The target is an EfeO-type cupredoxin-like domain-containing protein from Sulfitobacter.

Target sequence: MLSSYRKSAGALALALSVCAASAMAENRNVLIVDGAYFPALSHVQPGDQVVFTNNATGSHTITGEGDAWTSDAIPVNGSYTLDITAETPTTFSGQTLEEPAFEGAISFD

Starting nanobody (both chains are numbered sequentially): QVQLQESGGGTVQPGGSLKLSCSAAPEPGYSISEMGWFRQAPGQEREFVAGIIWDTGTTYYADSVKGRFTISRDNAMNAVYLQMNSVKAEDTAVYYCAAVEESIDPRISHNITYWGQGTQVTVSS

Computed backbone of the complex, before any changes:
Amino acid sequence: MLSSYRKSAGALALALSVCAASAMAENRNVLIVDGAYFPALSHVQPGDQVVFTNNATGSHTITGEGDAWTSDAIPVNGSYTLDITAETPTTFSGQTLEEPAFEGAISFD
Amino acid sequence: QVQLQESGGGTVQPGGSLKLSCSAAPEPGYSISEMGWFRQAPGQEREFVAGIIWDTGTTYYADSVKGRFTISRDNAMNAVYLQMNSVKAEDTAVYYCAAVEESIDPRISHNITYWGQGTQVTVSS
Repeated sequence: MLSSYRKSAGALALALSVCAASAMAENRNVLIVDGAYFPALSHVQPGDQVVFTNNATGSHTITGEGDAWTSDAIPVNGSYTLDITAETPTTFSGQTLEEPAFEGAISFD
Repeated sequence: QVQLQESGGGTVQPGGSLKLSCSAAPEPGYSISEMGWFRQAPGQEREFVAGIIWDTGTTYYADSVKGRFTISRDNAMNAVYLQMNSVKAEDTAVYYCAAVEESIDPRISHNITYWGQGTQVTVSS
């Protein structure tokens, strides 16, 4: 039976090749609800993705400060994925046809 | 990962008060970045009630509860509270605690929301 020892050596090599990096980039999840984002503040790094999921009762459009980006309309139960770069503004706001919008934020800290 | 324990639900008369509690037990290497309360009445979608940003203590509320409900925290206990005052029949729902978990290592992006099992609040005369 031993070949187990050789398979153990192979398993050890596989363990050494386990890509810890493969789990490093993790999407941030933000719920859009009526009147707020939850979480209201997301801590991110350039290269992250923020996934907005619309759990509000109507279609929602998000705009980054200075019109740097927009989700366009996110239907109820839909989602939008924002790719974070070093240039992504730290604030964003969602709006309906009616003002005022409500705000959320990201932080690079 | 995060374990959430809710308590404090029950029956209360209109105009009365009730305080809900929720504690979080994050795994080693993780911490809580926000906590909040949501609620769901029968036949309706889950609705946001209140949130608190853990580091700053900044609170925010759904319009339907502003001025009546107060969210607060106990940093040492990793606990969040919802003080419900001037309750109305419309406040009847299952209340869910939510916690956002982050890695203590800032190089690791981790932002997962965990939900409690819910606690029933019933406003009836």

All structures and effects described here are computed, not measured, and come from evaluating predicted binding interfaces.

Trial 1 makes the binder substitutions p.Tyr60Ala and p.Ser109Asn. Tyr60, in CDR2, lies against target Ala36 and Ala40 and hydrogen-bonds to the backbone of target Tyr37 and Ala40. Ser109, in CDR3, hydrogen-bonds to target Asp48. Predicted affinity is much lower, and no reliable complex emerges. Alanine removes both ring and hydroxyl, a plausible cost, but the asparagine may also contribute.

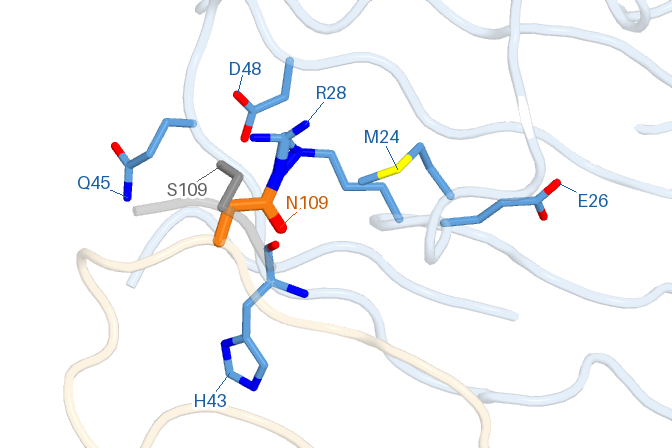
Substitution p.Ser109Asn near target Arg28, Gln45 and Asp48, with the old side chain gray, the new one orange and target residues blue. In every panel, a dashed line is a polar contact in that particular model; a bond that most other predictions lack is treated as absent in the text.

Trial 2 combines p.Tyr60Asp, p.Ser109His, p.Asn111Tyr and p.Ile112Ala. Besides the Tyr60 and Ser109 contacts, this affects CDR3 Asn111, which rests on target Arg28; Ile112 has no consistent partner. Predicted affinity is again far lower, with the binder's placement uncertain. Aspartate may be ill suited to the target's nonpolar alanines, although no single cause can be separated.

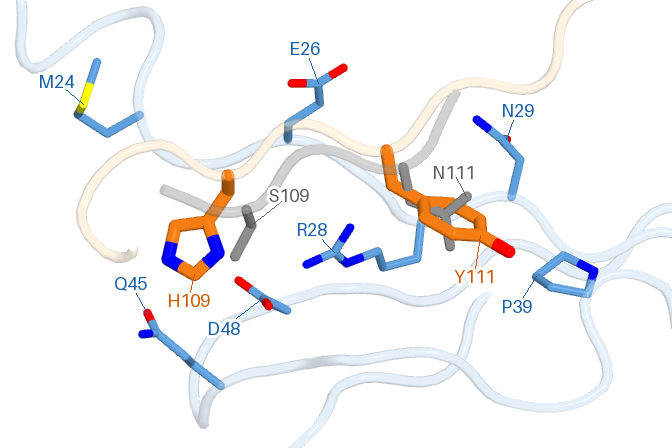
Substitutions p.Ser109His and p.Asn111Tyr, overlaid on the earlier pose, near target Arg28, Asn29 and Asp48.

Trial 3 introduces p.Ser31Arg in CDR1 and p.Thr113Ile in CDR3. Ser31 makes no lasting contact, and Thr113 only grazes target Phe38. Predicted affinity is higher, making this the best design so far. Ile113 packs against target Leu31 and Phe38, while Arg31 just brushes target His43. Better coverage of the hydrophobic patch is the likelier explanation, though the substitutions are not tested apart.

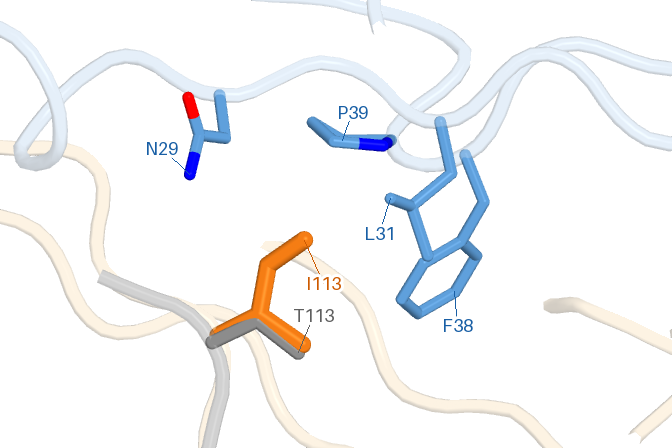
Substitution p.Thr113Ile beside target Leu31, Phe38 and Pro39.

Trial 4 applies p.Tyr60Asp, p.Asn111Ser, p.Ile112Phe and p.Ile113Leu to that design. Tyr60 covers the target alanines, the Asn111 backbone hydrogen-bonds to target Asn27, Ile112 skims that same residue, and Ile113 covers target Leu31 and Phe38. The variant has much lower predicted affinity and no dependable pose. Asp60, shared with trial 2, is a suspect, but any of the others could matter.

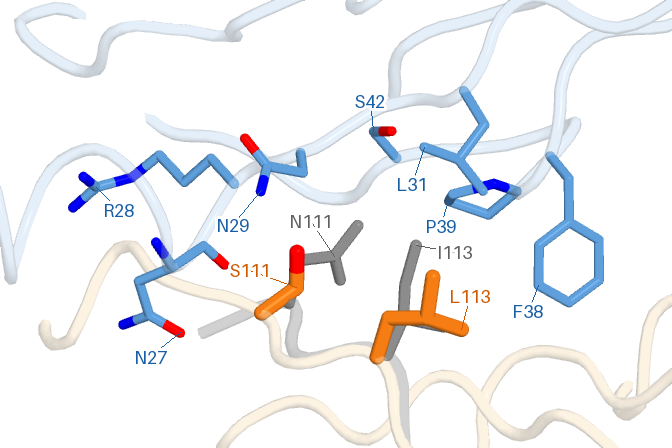
Substitutions p.Asn111Ser and p.Ile113Leu, overlaid on the earlier pose, near target Asn27, Leu31 and Phe38.

Trial 5 pairs p.Tyr60Leu with p.Ser109Thr. Tyr60 holds its usual contacts, and Ser109 now hydrogen-bonds to target Arg28 as well as Asp48. Predicted affinity is essentially unchanged, so the trial 3 design stays. Leu60 only grazes target Ala40. Thr109 keeps the bond to target Asp48, bonds to Arg28 through its backbone and adds packing on Val44. Gains there may offset losses at position 60; either way, tyrosine is not indispensable in this combination.

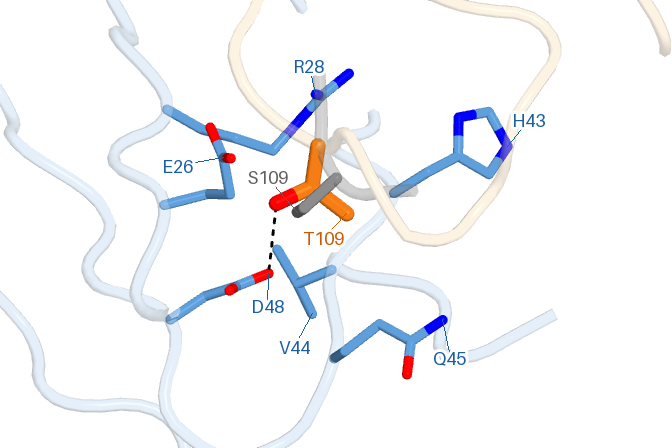
Substitution p.Ser109Thr among target Arg28, Val44 and Asp48.

Trial 6 tests p.Glu34Leu and p.Asn111Arg. Glu34, in CDR1, lies on target Pro39 and Ala40 and hydrogen-bonds to the backbone of target Ala40 and Leu41. Asn111 bonds through its backbone to target Asn27. Predicted affinity is far lower, and the docking is unresolved. Leucine's side chain cannot accept backbone hydrogen bonds, and arginine might be repelled by target Arg28; either could contribute.

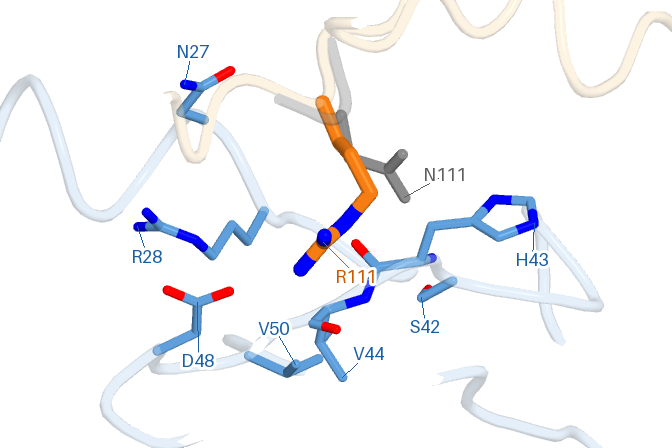
Substitution p.Asn111Arg, overlaid on the earlier pose, near target Asn27, Arg28 and Ser42.

Trial 7 makes p.Tyr60Trp and p.Hisl10Tyr, replacing the tyrosine over the target alanines and a CDR3 histidine in faint contact with target Asn27. The result is lower predicted affinity. The binder shifts, with Tyr110 resting on target Asn27 and Trp60 on target Ala40, without tyrosine's hydrogen bonds. The larger ring may fit this stretch of the target less well.

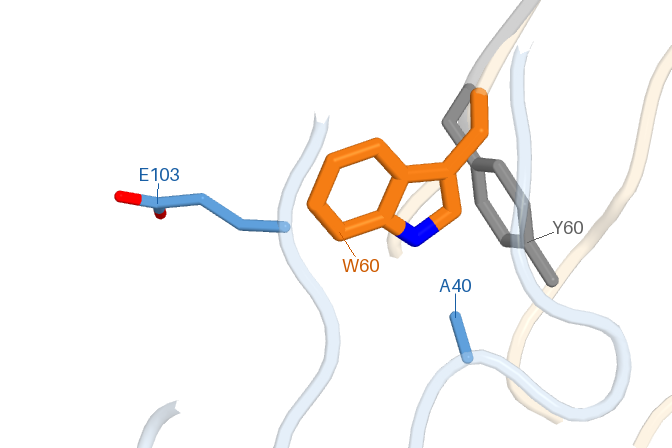
Substitution p.Tyr60Trp near target Ala40 and Glu103, with the old binder overlaid on the new pose.

Trial 8 brings in p.Glu34Met and p.Ile112Val. Glu34 bonds to the backbone of target Ala40 and Leu41, while Ile112 hardly meets target Asn27. Predicted affinity is lower. Val112 settles against target Asn27, and Met34 packs on target Phe38 but makes no hydrogen bonds. Binder Tyr60 loses its own bonds too, suggesting that Glu34 helps align its neighbours along the target backbone.

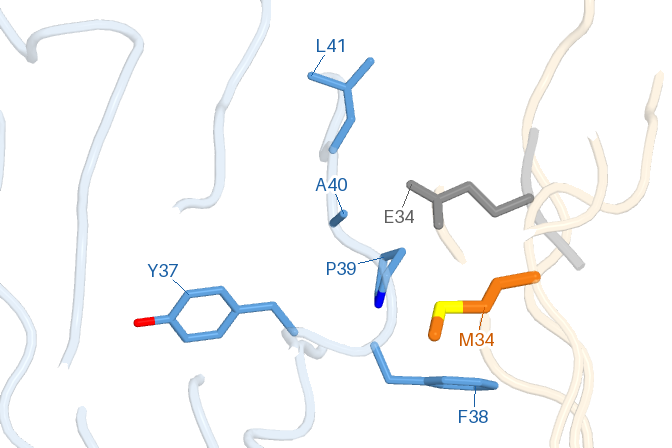
Substitution p.Glu34Met beside target Phe38, Pro39, Ala40 and Leu41.

Trial 9 combines p.Tyr30Phe, p.Glu34Gln, p.His110Thr and p.Asn111Pro. Tyr30, in CDR1, has no stable contact, Glu34 holds the target backbone, and His110 and Asn111 meet target Asn27. Here too, predicted affinity is lower. Phe30 remains unengaged, and Gln34 bonds to the backbone of target Tyr37 and Ala40. Thr110 pairs backbones with target His43, and Pro111 touches target Pro39, Leu41 and Ser42. These contacts may not repay the loss of the hydrogen bonds made by binder Tyr60 and Asn111.

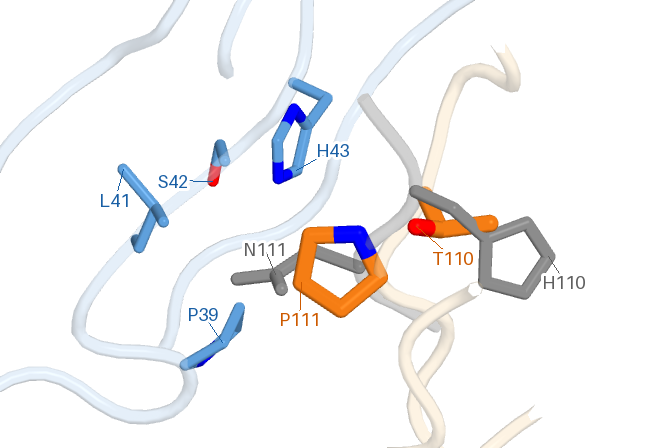
Substitutions p.Asn111Pro and p.His110Thr near target Pro39, Ser42 and His43, with the old binder overlaid on the new pose.

Trial 10 introduces p.Glu34Lys and p.Ile113Val, altering the glutamate at target Ala40 and Leu41 and the isoleucine on target Leu31 and Phe38. Predicted affinity is much lower, with no trustworthy binding geometry. Lysine donates hydrogen bonds where glutamate accepts them, and valine offers less nonpolar surface, so both may weaken the fit.

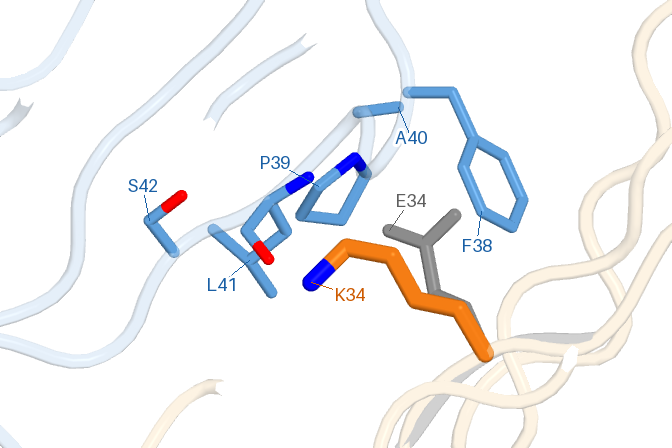
Substitution p.Glu34Lys, overlaid on the earlier pose, near target Pro39, Ala40 and Leu41.

Trial 11 makes p.Glu102Thr and p.Ser109Gly, both in CDR3. Glu102 packs against and hydrogen-bonds to target His43, and Ser109 bonds to target Arg28 and Asp48. Predicted affinity is higher, and this becomes the best design so far. Thr102 retains only the packing, and Gly109 bonds to target Arg28 through its backbone. Nearby, binder His110 and Asn111 gain backbone-to-backbone bonds with target His43 and Arg28, respectively. Glycine's flexibility may let the loop settle closer, exchanging side-chain bonds for main-chain ones, though Thr102 could also help.

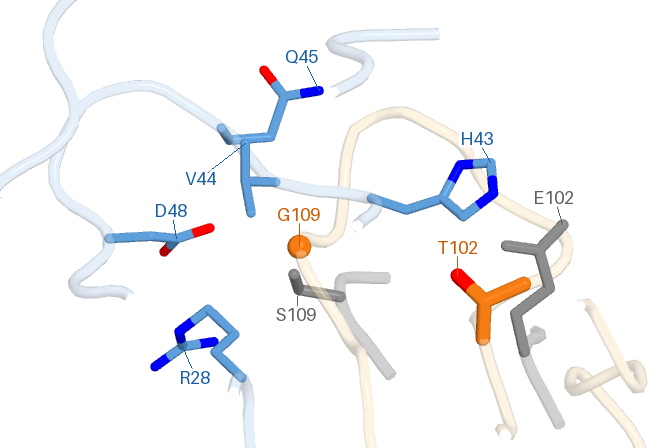
Substitutions p.Ser109Gly and p.Glu102Thr near target Arg28, His43 and Asp48.

Trial 12 adds p.Ser33Arg, p.Gly36Ser, p.Tyr60Phe and p.Gly109Pro to that design. In CDR1, Ser33 brushes target His43 and Gly36 brushes target Phe38. Tyr60 bonds to the backbone of target Tyr37, and Gly109 to target Arg28. Predicted affinity is far lower, and the complex cannot be placed with confidence. Proline restricts the backbone and lacks an amide hydrogen, which could disturb CDR3, but the other changes cloud that reading.

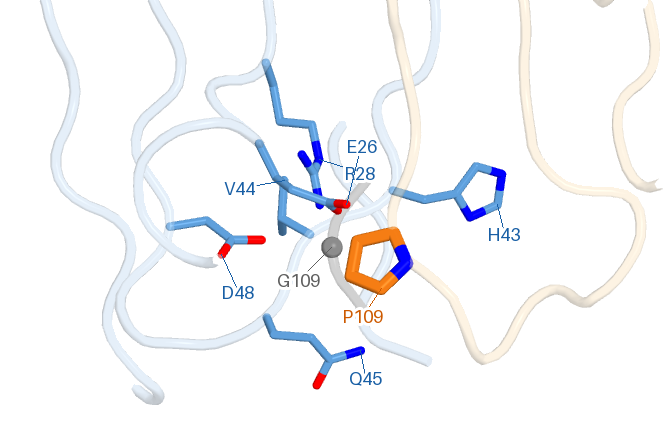
Substitution p.Gly109Pro near target Arg28, Gln45 and Asp48.

Trial 13 pairs p.Tyr60Asn with p.Gly109Ile, replacing the ring on target Ala36 and Ala40 and the glycine bonded to target Arg28. Much lower predicted affinity follows. Asn60 only skims target Gly35 and Ala36. Ile109 leans on target Glu26 and Arg28, and binder His110 loses its backbone pairing with target His43. A bulky residue 109 may displace the loop while position 60 loses its grip.

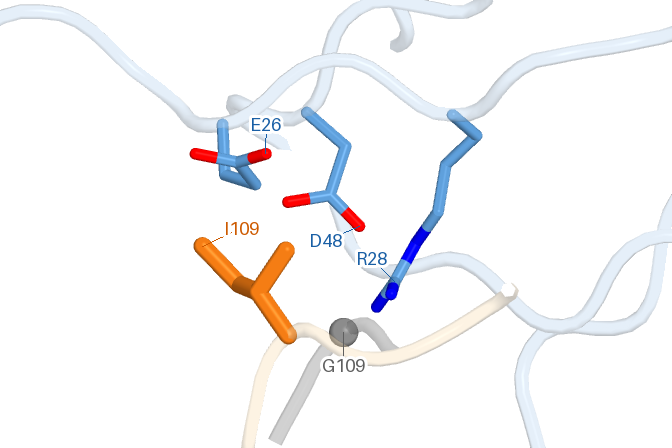
Substitution p.Gly109Ile near target Glu26, Arg28 and Asp48, with the old binder overlaid on the new pose.

Trial 14 tests p.Arg31His, p.Gly36Ile, p.Ala98Tyr and p.Thr102Leu. Arg31 grazes target His43 and Thr102 packs on it; Gly36 grazes target Phe38 and CDR3 Ala98 packs on it. Predicted affinity is far lower, with no convincing pose. Enlarging both small residues probably crowds the space that receives target Phe38, although neither is tested alone.

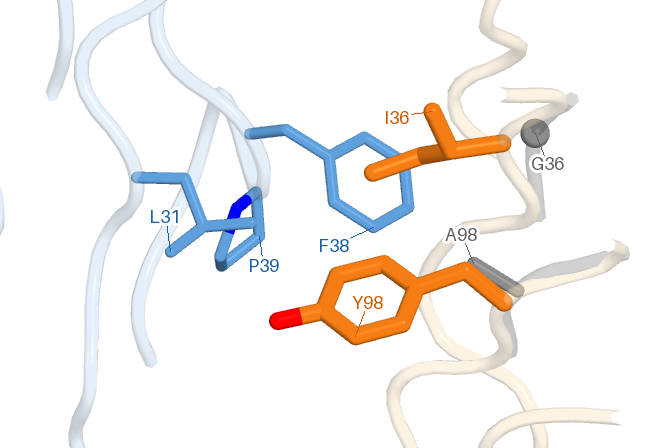
Substitutions p.Gly36Ile and p.Ala98Tyr, overlaid on the earlier pose, near target Leu31, Phe38 and Pro39.

Trial 15 makes p.His110Gly, p.Asn111Phe, p.Ile112Val and p.Ile113Lys. His110 pairs backbones with target His43, and Asn111 touches target Asn27, Arg28, Ser42 and His43. Ile112 rests on target Asn27, and Ile113 on target Leu31, Phe38 and Pro39. Predicted affinity is higher, giving a new best design so far.

Gly110 keeps the His43 pairing and adds a backbone bond to target Asp48. Phe111 stays paired with target Arg28 and nestles among target Asn29, Val30, Pro39, Ser42, Val44 and Val50. Val112 rests on target Ala25. Lys113 forms a salt bridge and a backbone pairing with target Glu26, bonds to target Asn29 and still packs on target Phe38. Ring burial and charge complementarity are both plausible sources of the gain.

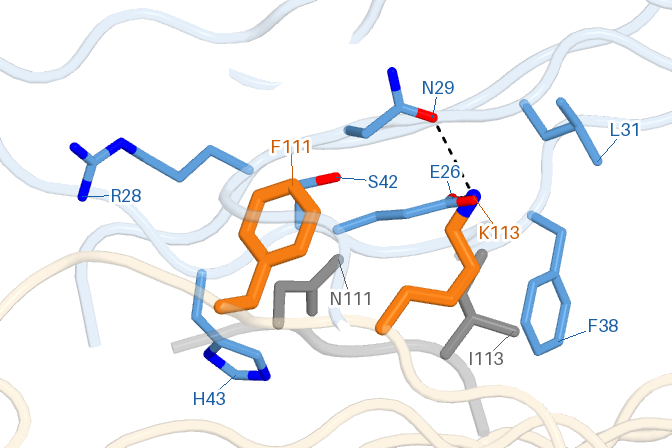
Substitutions p.Asn111Phe and p.Ile113Lys among target Glu26, Arg28, Asn29 and Phe38.

Trial 16 applies the reversions p.Phe111Asn and p.Val112Ile to that design. Phe111 fills the largely nonpolar site around target Val30, Val44 and Val50, and Val112 touches target Ala25. Predicted affinity is lower. Asn111 keeps the backbone pairing with target Arg28 and contacts target Ser42 and His43, but does not reach the valines. Ile112 makes only glancing contacts. The vacated site is a likely cause.

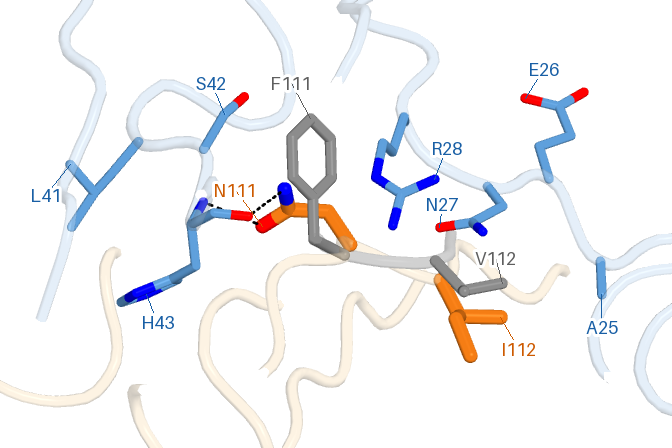
Substitutions p.Phe111Asn and p.Val112Ile near target Ala25, Arg28, Ser42 and His43.

Trial 17 combines p.Thr102Glu with p.Phe111Asn, replacing the threonine on target His43 and the ring among the target valines. Once more, predicted affinity is lower. The pose shifts: Glu102 hydrogen-bonds to target His43, Asn111 contacts target Arg28 and Asn29, and binder Pro106 loses its hold on target Gln45 and Asp109. Losing Phe111 is common to this trial and the previous one, which supports its importance without isolating it.

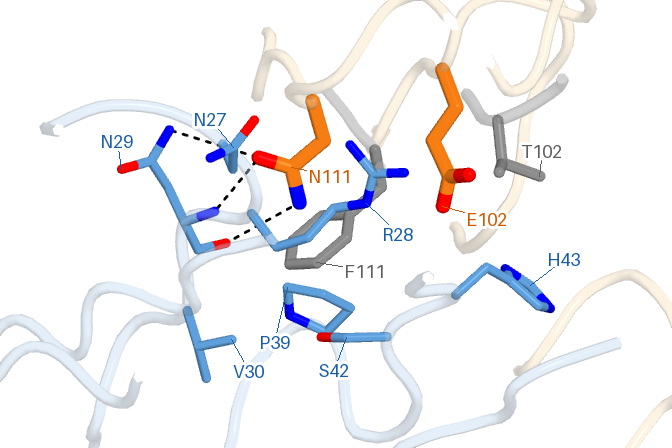
Substitutions p.Phe111Asn and p.Thr102Glu near target Arg28, Asn29, Val30 and His43.

Trial 18 introduces p.Tyr60Phe and p.Lys113Asp. Tyr60 covers the target alanines and bonds to the backbone of target Tyr37, while Lys113 engages target Glu26, Asn29 and Phe38. Predicted affinity is much lower, and no credible pose is found. Aspartate would put a negative charge beside target Glu26, so repulsion is plausible; the missing tyrosine hydroxyl may add to the cost.

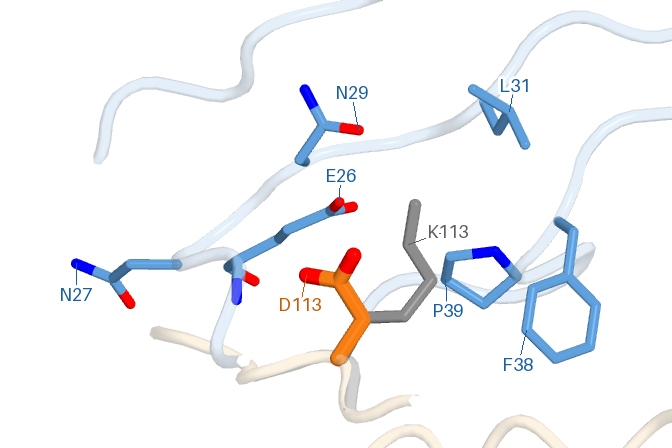
Substitution p.Lys113Asp, overlaid on the earlier pose, near target Glu26, Asn29 and Phe38.

The best design overall comes from trial 15. It differs from the start by p.Ser31Arg, p.Glu102Thr, p.Ser109Gly, p.His110Gly, p.Asn111Phe, p.Ile112Val and p.Thr113Lys. Its predicted affinity is much higher than the starting nanobody's, and its interface is modelled with confidence.

Final sequence: QVQLQESGGGTVQPGGSLKLSCSAAPEPGYRISEMGWFRQAPGQEREFVAGIIWDTGTTYYADSVKGRFTISRDNAMNAVYLQMNSVKAEDTAVYYCAAVETSIDPRIGGFVKYWGQGTQVTVSS

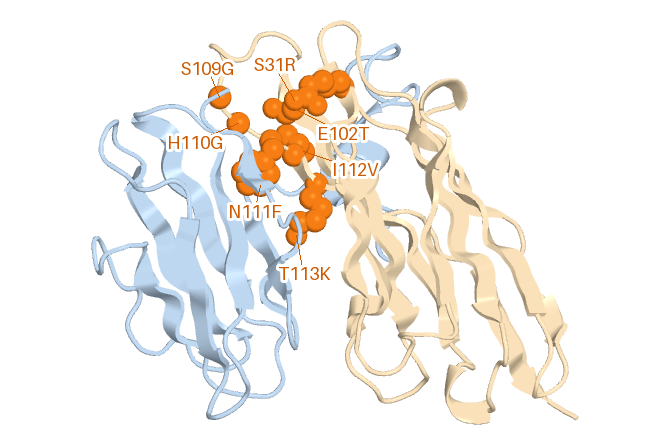
The whole final complex, with the target pale blue, the binder pale orange and side chains that differ from the start as orange spheres.

Against this target, the predictions favor a nonpolar cradle for target Phe38 and its neighbours Leu31 and Pro39, supplied by binder Phe38, Ala98, Val100 and Trp115, with small residues kept at binder positions 36 and 98. Along target Ala36 to Ala40, they favor Glu34 and Tyr60, which combine packing with hydrogen bonds to the target backbone. Every variant replacing Glu34 has lower predicted affinity, as does every variant replacing Tyr60 except the one pairing Leu60 with Thr109.

In CDR3, the predictions favor threonine at 102 against target His43, glycines at 109 and 110 in a loop that bonds through its backbone, and phenylalanine at 111 among the target valines. Position 113 suits a side chain that can pack on target Phe38, with lysine also complementing target Glu26. The choices to avoid appear to be bulk or proline at 109, crowding around target Phe38, aspartate at 60 or 113, and nonpolar or positive residues at 34. Because all substitutions come in combinations, each of these preferences remains an inference.